A minibinder for a bacterial PIN domain-containing protein

The starting design is a 67-residue minibinder that rests its N-terminal loop and first two helices against the target, a bacterial PIN domain-containing protein.

Target sequence: MITLDTHVIIWHALQPEKITSRVRKLIDQANEIGEILIADISLWEIAMLMSKGRLVVDTTYPEFIRLIQTANRYVIQAITPEIADLSASLGTEINLDPADRLICATSIIKGAPLITADANLRSAKMVKTIW

Starting binder sequence: QEEEHYNMKEVVETFKIVEKLIEKKAKGISEEEVKRKIRKAARLLFEYARKHEKFNAEEFLKYFKSQ

The two are predicted to dock like this:
């Protein structure tokens, strides 16, 4: 099982050339067996990116998200008390952005390595990352 | 944050058509099999859209029906 960060979700759907061939194969393999984990906060981040005009997709958020959730076998992991507690405890190695902290906590609690290109997350020792 | 721009309107509308085609032919198959067919169709739709600079719904529907 693997966890995708929010940008990797978007890139895999819309711009797979921004993902390495190694990572694309790992995502496609996990997709075949229904082992792609998504932190539910990533769904909110996509909505905010569209709302702020930073992700411009010429359809509505509900239609866009329905299409990508239909095309992929995502397991959506809700924020649990354990995930919330860990996200608050990650310290300053993970930046203060709530979404990054919740995604990392989800990855750690579920034992699902995080697919991310973010250099800060990739250098953090508390989360296992793949790129 | 980066601005990303994507033309998805025709892709979404084409997916709705394909979804209805699969559901119309769903007699005698399980709900899970219908969902699997719809998922496969959505993946083909994204793959087709990525390979072509301009998405053409009629060309995709021809391609889809040949699969």

The binder's loop runs alongside a target loop, with binder Tyr6 making backbone hydrogen bonds to target Val56 and Asp58. Helix 1 packs through Met8, Val12 and Phe15, while its Lys16 and Glu19 form salt bridges with target Glu63 and Arg66. Helix 2 contributes Arg39, Ala42, Arg43, Phe46 and Arg50.

All structures and binding outcomes here are computed, and none has been measured. Each trial makes changes to the parent sequence, the best binder so far, and is judged against it.

Trial 1. Q: How do Glu4Lys and Ile38Val together alter predicted binding? A: They leave it about as it is, so the parent sequence stays. In the binder's loop, Lys4 gives up the salt bridge to target Lys18 and only grazes the surface. In helix 2, either side chain at position 38 just brushes target Thr70. The salt bridge appears to count for little.

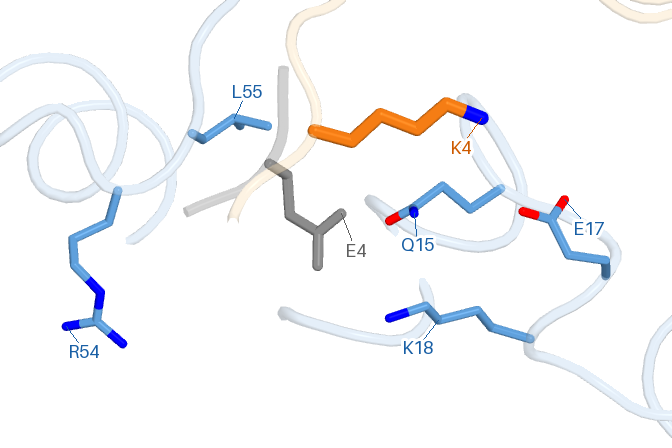
Glu4Lys, with the old side chain in gray, the new one in orange, and target Gln15, Glu17 and Lys18 among the residues in blue. Only one of the repeated predictions is pictured each time, with dashes for its possible hydrogen bonds; the description keeps to bonds found in a majority of the models.

Trial 2. Q: Gain, loss or no change from Lys9Arg with Arg39Leu? A: A predicted loss, and both are dropped. In helix 1, Arg9 keeps a backbone hydrogen bond to target Asp58 but stops packing against it. In helix 2, Leu39 removes a like-charge pairing with target Arg73 but no longer reaches target Ala71. Binder Arg50 also loses its hydrogen bond to the target's Ala13 backbone. Reduced packing may be the cause, though neither change is tested alone.

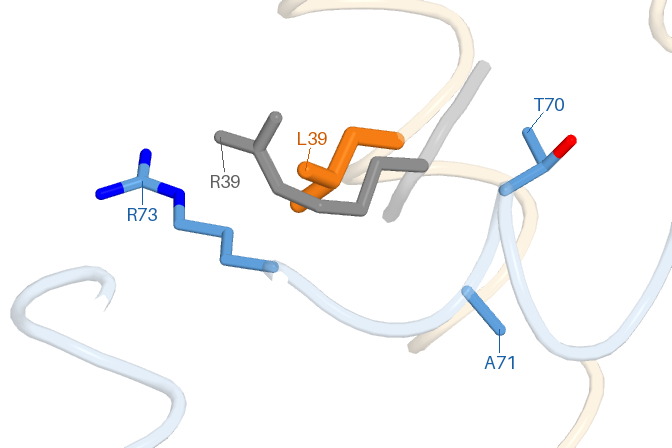
Arg39Leu beside target Thr70, Ala71 and Arg73.

Trial 3. Q: Do Glu4Ile and Arg50Gly favor or disfavor binding? A: They are predicted to do neither, and are not kept. Binder Ile4 trades the salt bridge for packing against target Gln15 and Leu55 and a backbone hydrogen bond with target Val56. In helix 2, Gly50 gives up arginine's contacts with target His12, Ala13 and Pro16, along with a likely repulsion from target Arg24. Gains and losses may cancel, or both may be small.

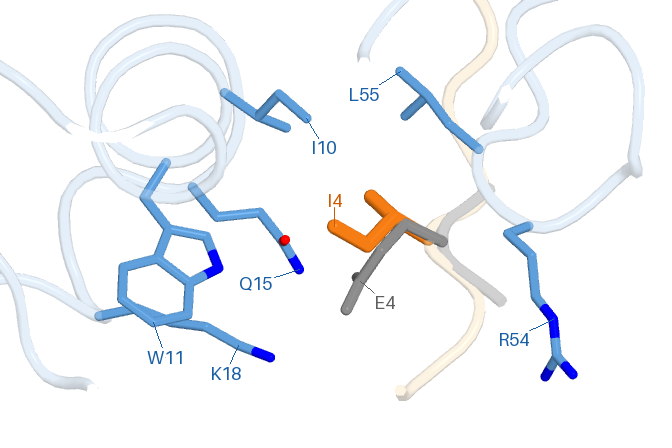
Glu4Ile with target Trp11, Gln15, Lys18 and Leu55.

Trial 4. Q: If Ala42His is made, does binding suffer? A: Yes, predicted binding suffers severely, and alanine stays. This small helix 2 residue sits against target Thr70 and Ala71. With histidine, the binder cannot be placed reliably, so there are no new contacts to read. The ring is plausibly too bulky for such a close approach.

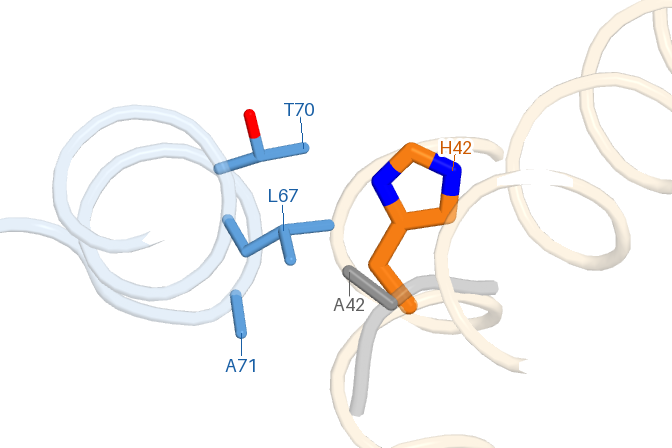
Ala42His with target Leu67, Thr70 and Ala71.

Trial 5. Q: What does Glu2Arg do to binding? A: Modelled binding is essentially unaffected, and the parent sequence stands. Neither charged side chain at this binder loop position holds on to the target. Binder Arg39 loses contact with target Ala71, and binder Arg50 its hydrogen bond to target Ala13, at no evident cost, so those losses alone are unlikely to explain trial 2.

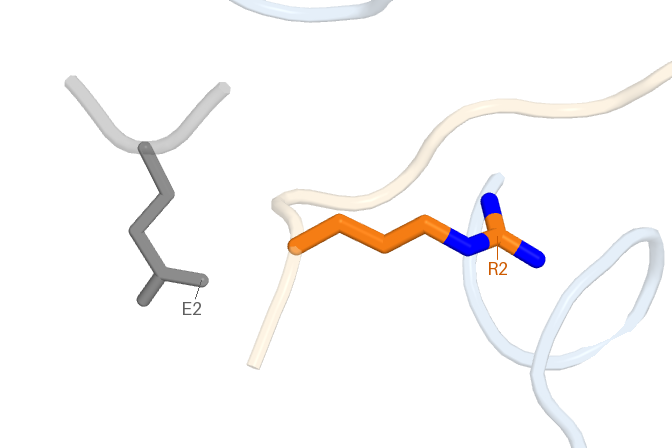
Glu2Arg, with the old binder laid onto the new pose and no target residue near enough to draw.

Trial 6. Q: Is Ala42Val a gain, a loss or neither? A: A loss in predicted binding, so it is set aside. Valine keeps the contacts with target Thr70 and Ala71 and adds target Leu67, but binder Phe46 comes away from target Ile68. As with histidine, extra bulk seems to disturb the seating of helix 2, even when it adds a contact.

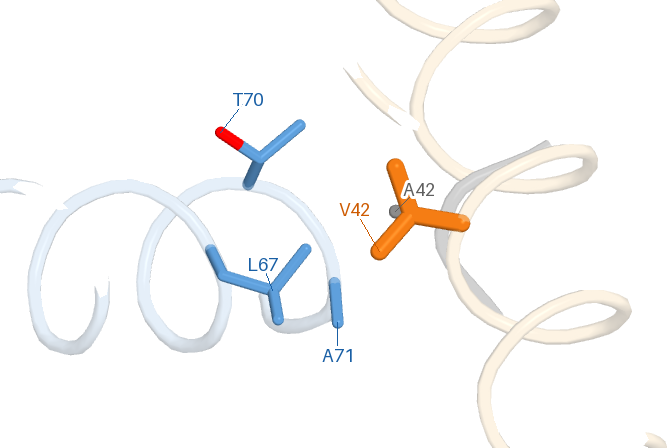
Ala42Val beside target Leu67, Thr70 and Ala71.

Trial 7. Q: Does pairing Gln1Ser with Glu4Gly help or hinder binding? A: Neither, by prediction, and the pair is not carried forward. Binder Ser1 gains a backbone hydrogen bond to target Arg54, while binder Gly4 swaps the salt bridge for one with target Val56. Position 4 apparently manages without a side chain.

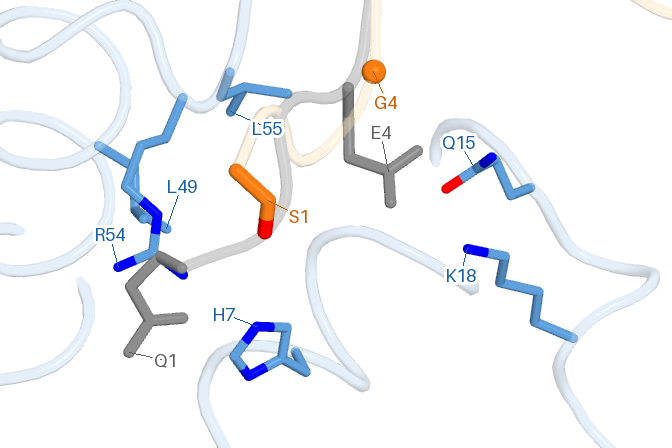
Gln1Ser and Glu4Gly with target His7, Gln15, Lys18 and Arg54.

Trial 8. Q: Would binding suffer with Glu19Asp? A: Yes, it is predicted to suffer, and glutamate stays. The shorter acid in helix 1 still forms a salt bridge with target Arg66, but binder Phe15 no longer packs against that arginine. Glutamate's extra reach may give the bridge a better geometry.

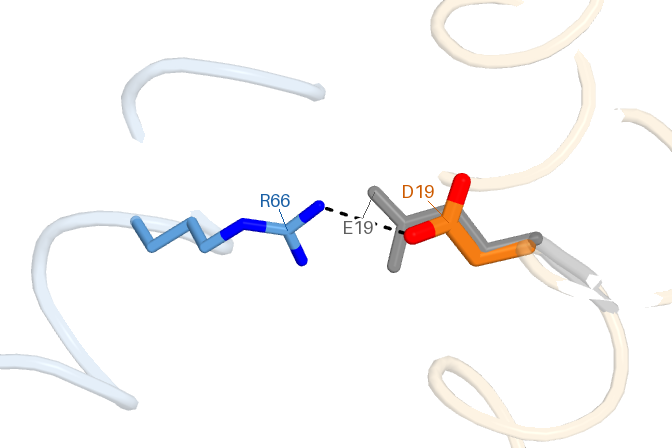
Glu19Asp beside target Arg66.

Trial 9. Q: How does Glu4Tyr affect binding? A: Computed binding stays about level, and the change is not kept. Tyrosine replaces the salt bridge with packing against target Trp11 and Leu55, a hydrogen bond to that tryptophan, and backbone pairing with target Arg54 and Val56. Binder Phe15 again loses target Arg66, which might offset this, but the contacts do not clearly explain the result.

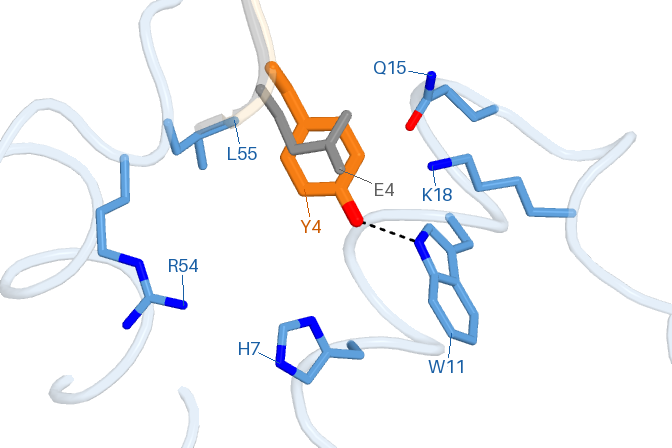
Glu4Tyr with target Trp11, Lys18, Arg54 and Leu55.

Trial 10. Q: Gain, loss or no change from Gln1Gly plus Glu3Lys? A: No real change is predicted, so the parent sequence remains. Binder position 1 has no lasting contact before or after, and position 3 loses only a glancing touch on target Val56. There seems to be little here to disturb.

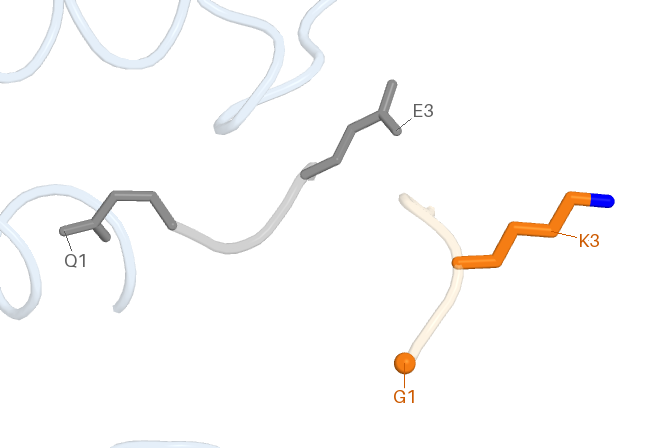
Gln1Gly and Glu3Lys, with the old binder overlaid on the new pose and no target residue close enough to show.

Trial 11. Q: Does Phe46Leu favor or disfavor binding? A: It favors predicted binding and enters the parent sequence. In helix 2, phenylalanine touches target Ala13, Leu67, Ile68 and Ala71, whereas leucine touches only Leu67 of these. Binder Arg50 also gains packing against target Leu14. A smaller hydrophobic side chain may let the helix settle more comfortably, despite its narrower reach.

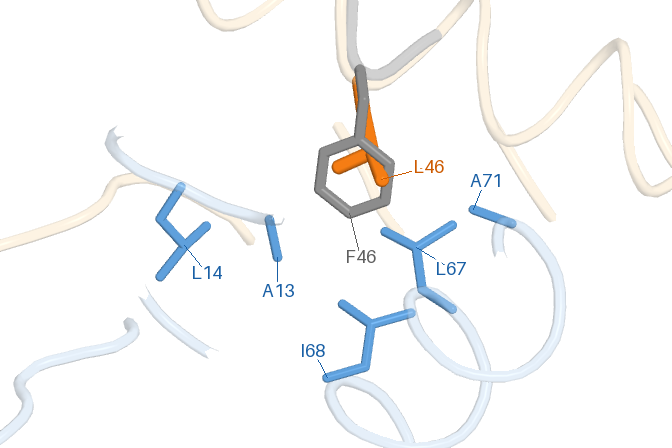
Phe46Leu among target Ala13, Leu14, Leu67, Ile68 and Ala71.

Trial 12. Q: If Glu4Lys is made on its own, does binding suffer? A: No, it is expected to hold steady, and the parent sequence is unchanged. Lysine loses both the salt bridge to target Lys18 and the backbone hydrogen bond that Glu4 now makes with target Val56. Binder Arg43 also loses its hydrogen bond to target Asn31. These polar contacts look dispensable, perhaps because water can replace them.

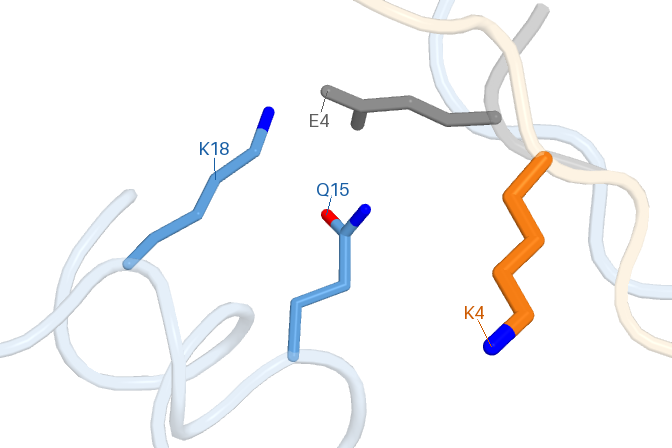
Glu4Lys near target Gln15 and Lys18.

Trial 13. Q: What is the effect of Glu2Phe on binding? A: It boosts predicted binding and is carried forward. Where glutamate finds no stable partner, phenylalanine nestles against target His7, Ile10, Trp11 and Leu55. Binder Glu4 loses its salt bridge and backbone hydrogen bond, and binder Arg43 its bond to target Asn31. Covering this largely nonpolar patch probably drives the gain, which fits the lack of benefit from arginine here.

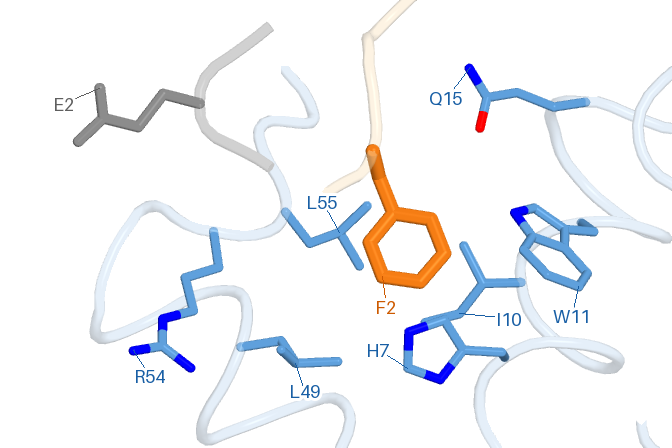
Glu2Phe with target His7, Ile10, Trp11 and Leu55, the old binder laid onto the new pose.

Trial 14. Q: Do His5Val and Tyr6Ser bring a gain, a loss or no change? A: A predicted gain, and both join the parent sequence. Going into this trial, binder His5 has no lasting contact and binder Tyr6 touches only target Leu14. Now Val5 packs against target Leu14 and Val57 and pairs its backbone with target Val56 and Asp58, while Ser6 only skims the surface. Binder Asn7 adds a backbone hydrogen bond to target Asp58. Valine suits an extended backbone and seems to take over Tyr6's original role, but the credit belongs to the pair.

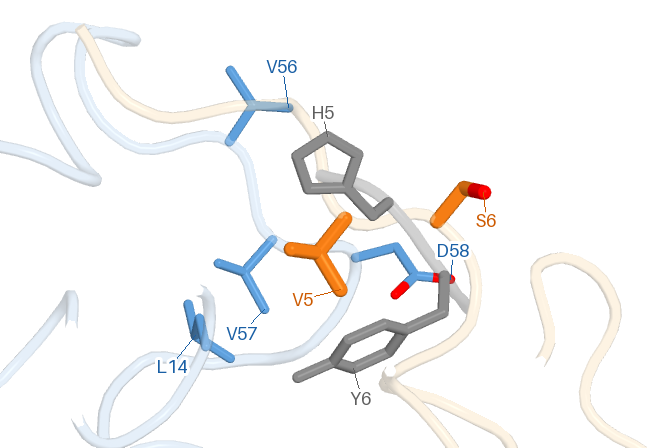
His5Val and Tyr6Ser with target Leu14, Val56, Val57 and Asp58, the old binder overlaid on the new pose.

Trial 15. Q: Do Val5Leu and Glu59Asp work for or against binding? A: Against it, by prediction, so neither is kept. Binder Leu5 makes the same contacts as valine, and binder position 59, in helix 3, has no steady target contact either way. Binder Met8 gains target Phe64, but binder Lys9 loses its backbone pairing with target Asp58. Leucine may shift the loop, or aspartate may weaken its helix; the trial cannot separate them.

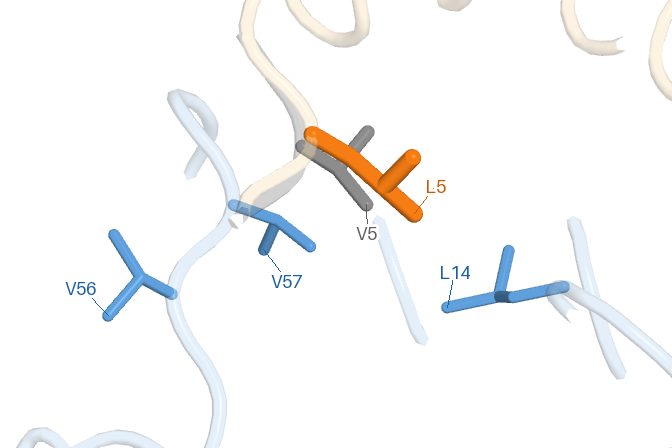
Val5Leu beside target Leu14, Val56 and Val57.

Trial 16. Q: Would Phe15Trp make binding suffer? A: Yes, modelled binding suffers, and phenylalanine stays. The larger ring in helix 1 keeps target Leu67 and Thr70 but loses target Arg66. A new backbone hydrogen bond between binder Glu3 and target Gln15 does not compensate. Tryptophan probably fits this helical surface less well.

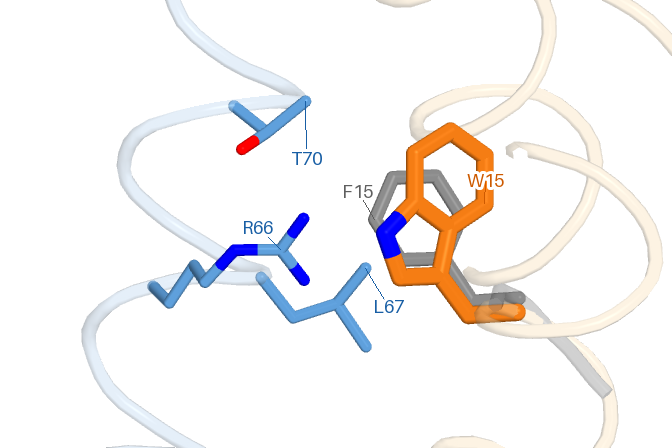
Phe15Trp with target Arg66, Leu67 and Thr70.

The best design comes from trial 14 and carries Glu2Phe, His5Val, Tyr6Ser and Phe46Leu. It is predicted to bind far better than the starting design, with a confidently modelled interface.

Final binder sequence: QFEEVSNMKEVVETFKIVEKLIEKKAKGISEEEVKRKIRKAARLLLEYARKHEKFNAEEFLKYFKSQ

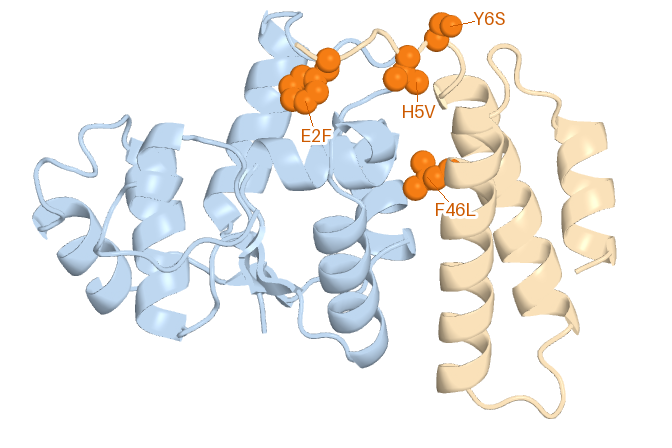
The whole final complex, with the target in pale blue, the binder in pale orange and the side chains that differ from the start as orange spheres.

What does this target want from a binder? In the binder's loop, the predictions favor a hydrophobic ring, phenylalanine, at position 2, against target His7, Ile10, Trp11 and Leu55. They also favor Val5 together with Ser6, with the backbone paired to target Val56 and Asp58. Binder positions 1, 3 and 4 tolerate every change tried, without predicted benefit.

On the binder's helices, the predictions favor Phe15, the longer acid Glu19 opposite target Arg66, a tiny Ala42, and a medium-sized hydrophobic Leu46 against target Leu67. Binder Met8 and Val12 supply further packing, and binder Lys16 and Arg43 form salt bridges with target Glu63 and Glu32, though none of these is varied. The changes to avoid are added bulk at binder positions 15 and 42, a shorter acid at 19, and the pairs Lys9Arg with Arg39Leu and Val5Leu with Glu59Asp.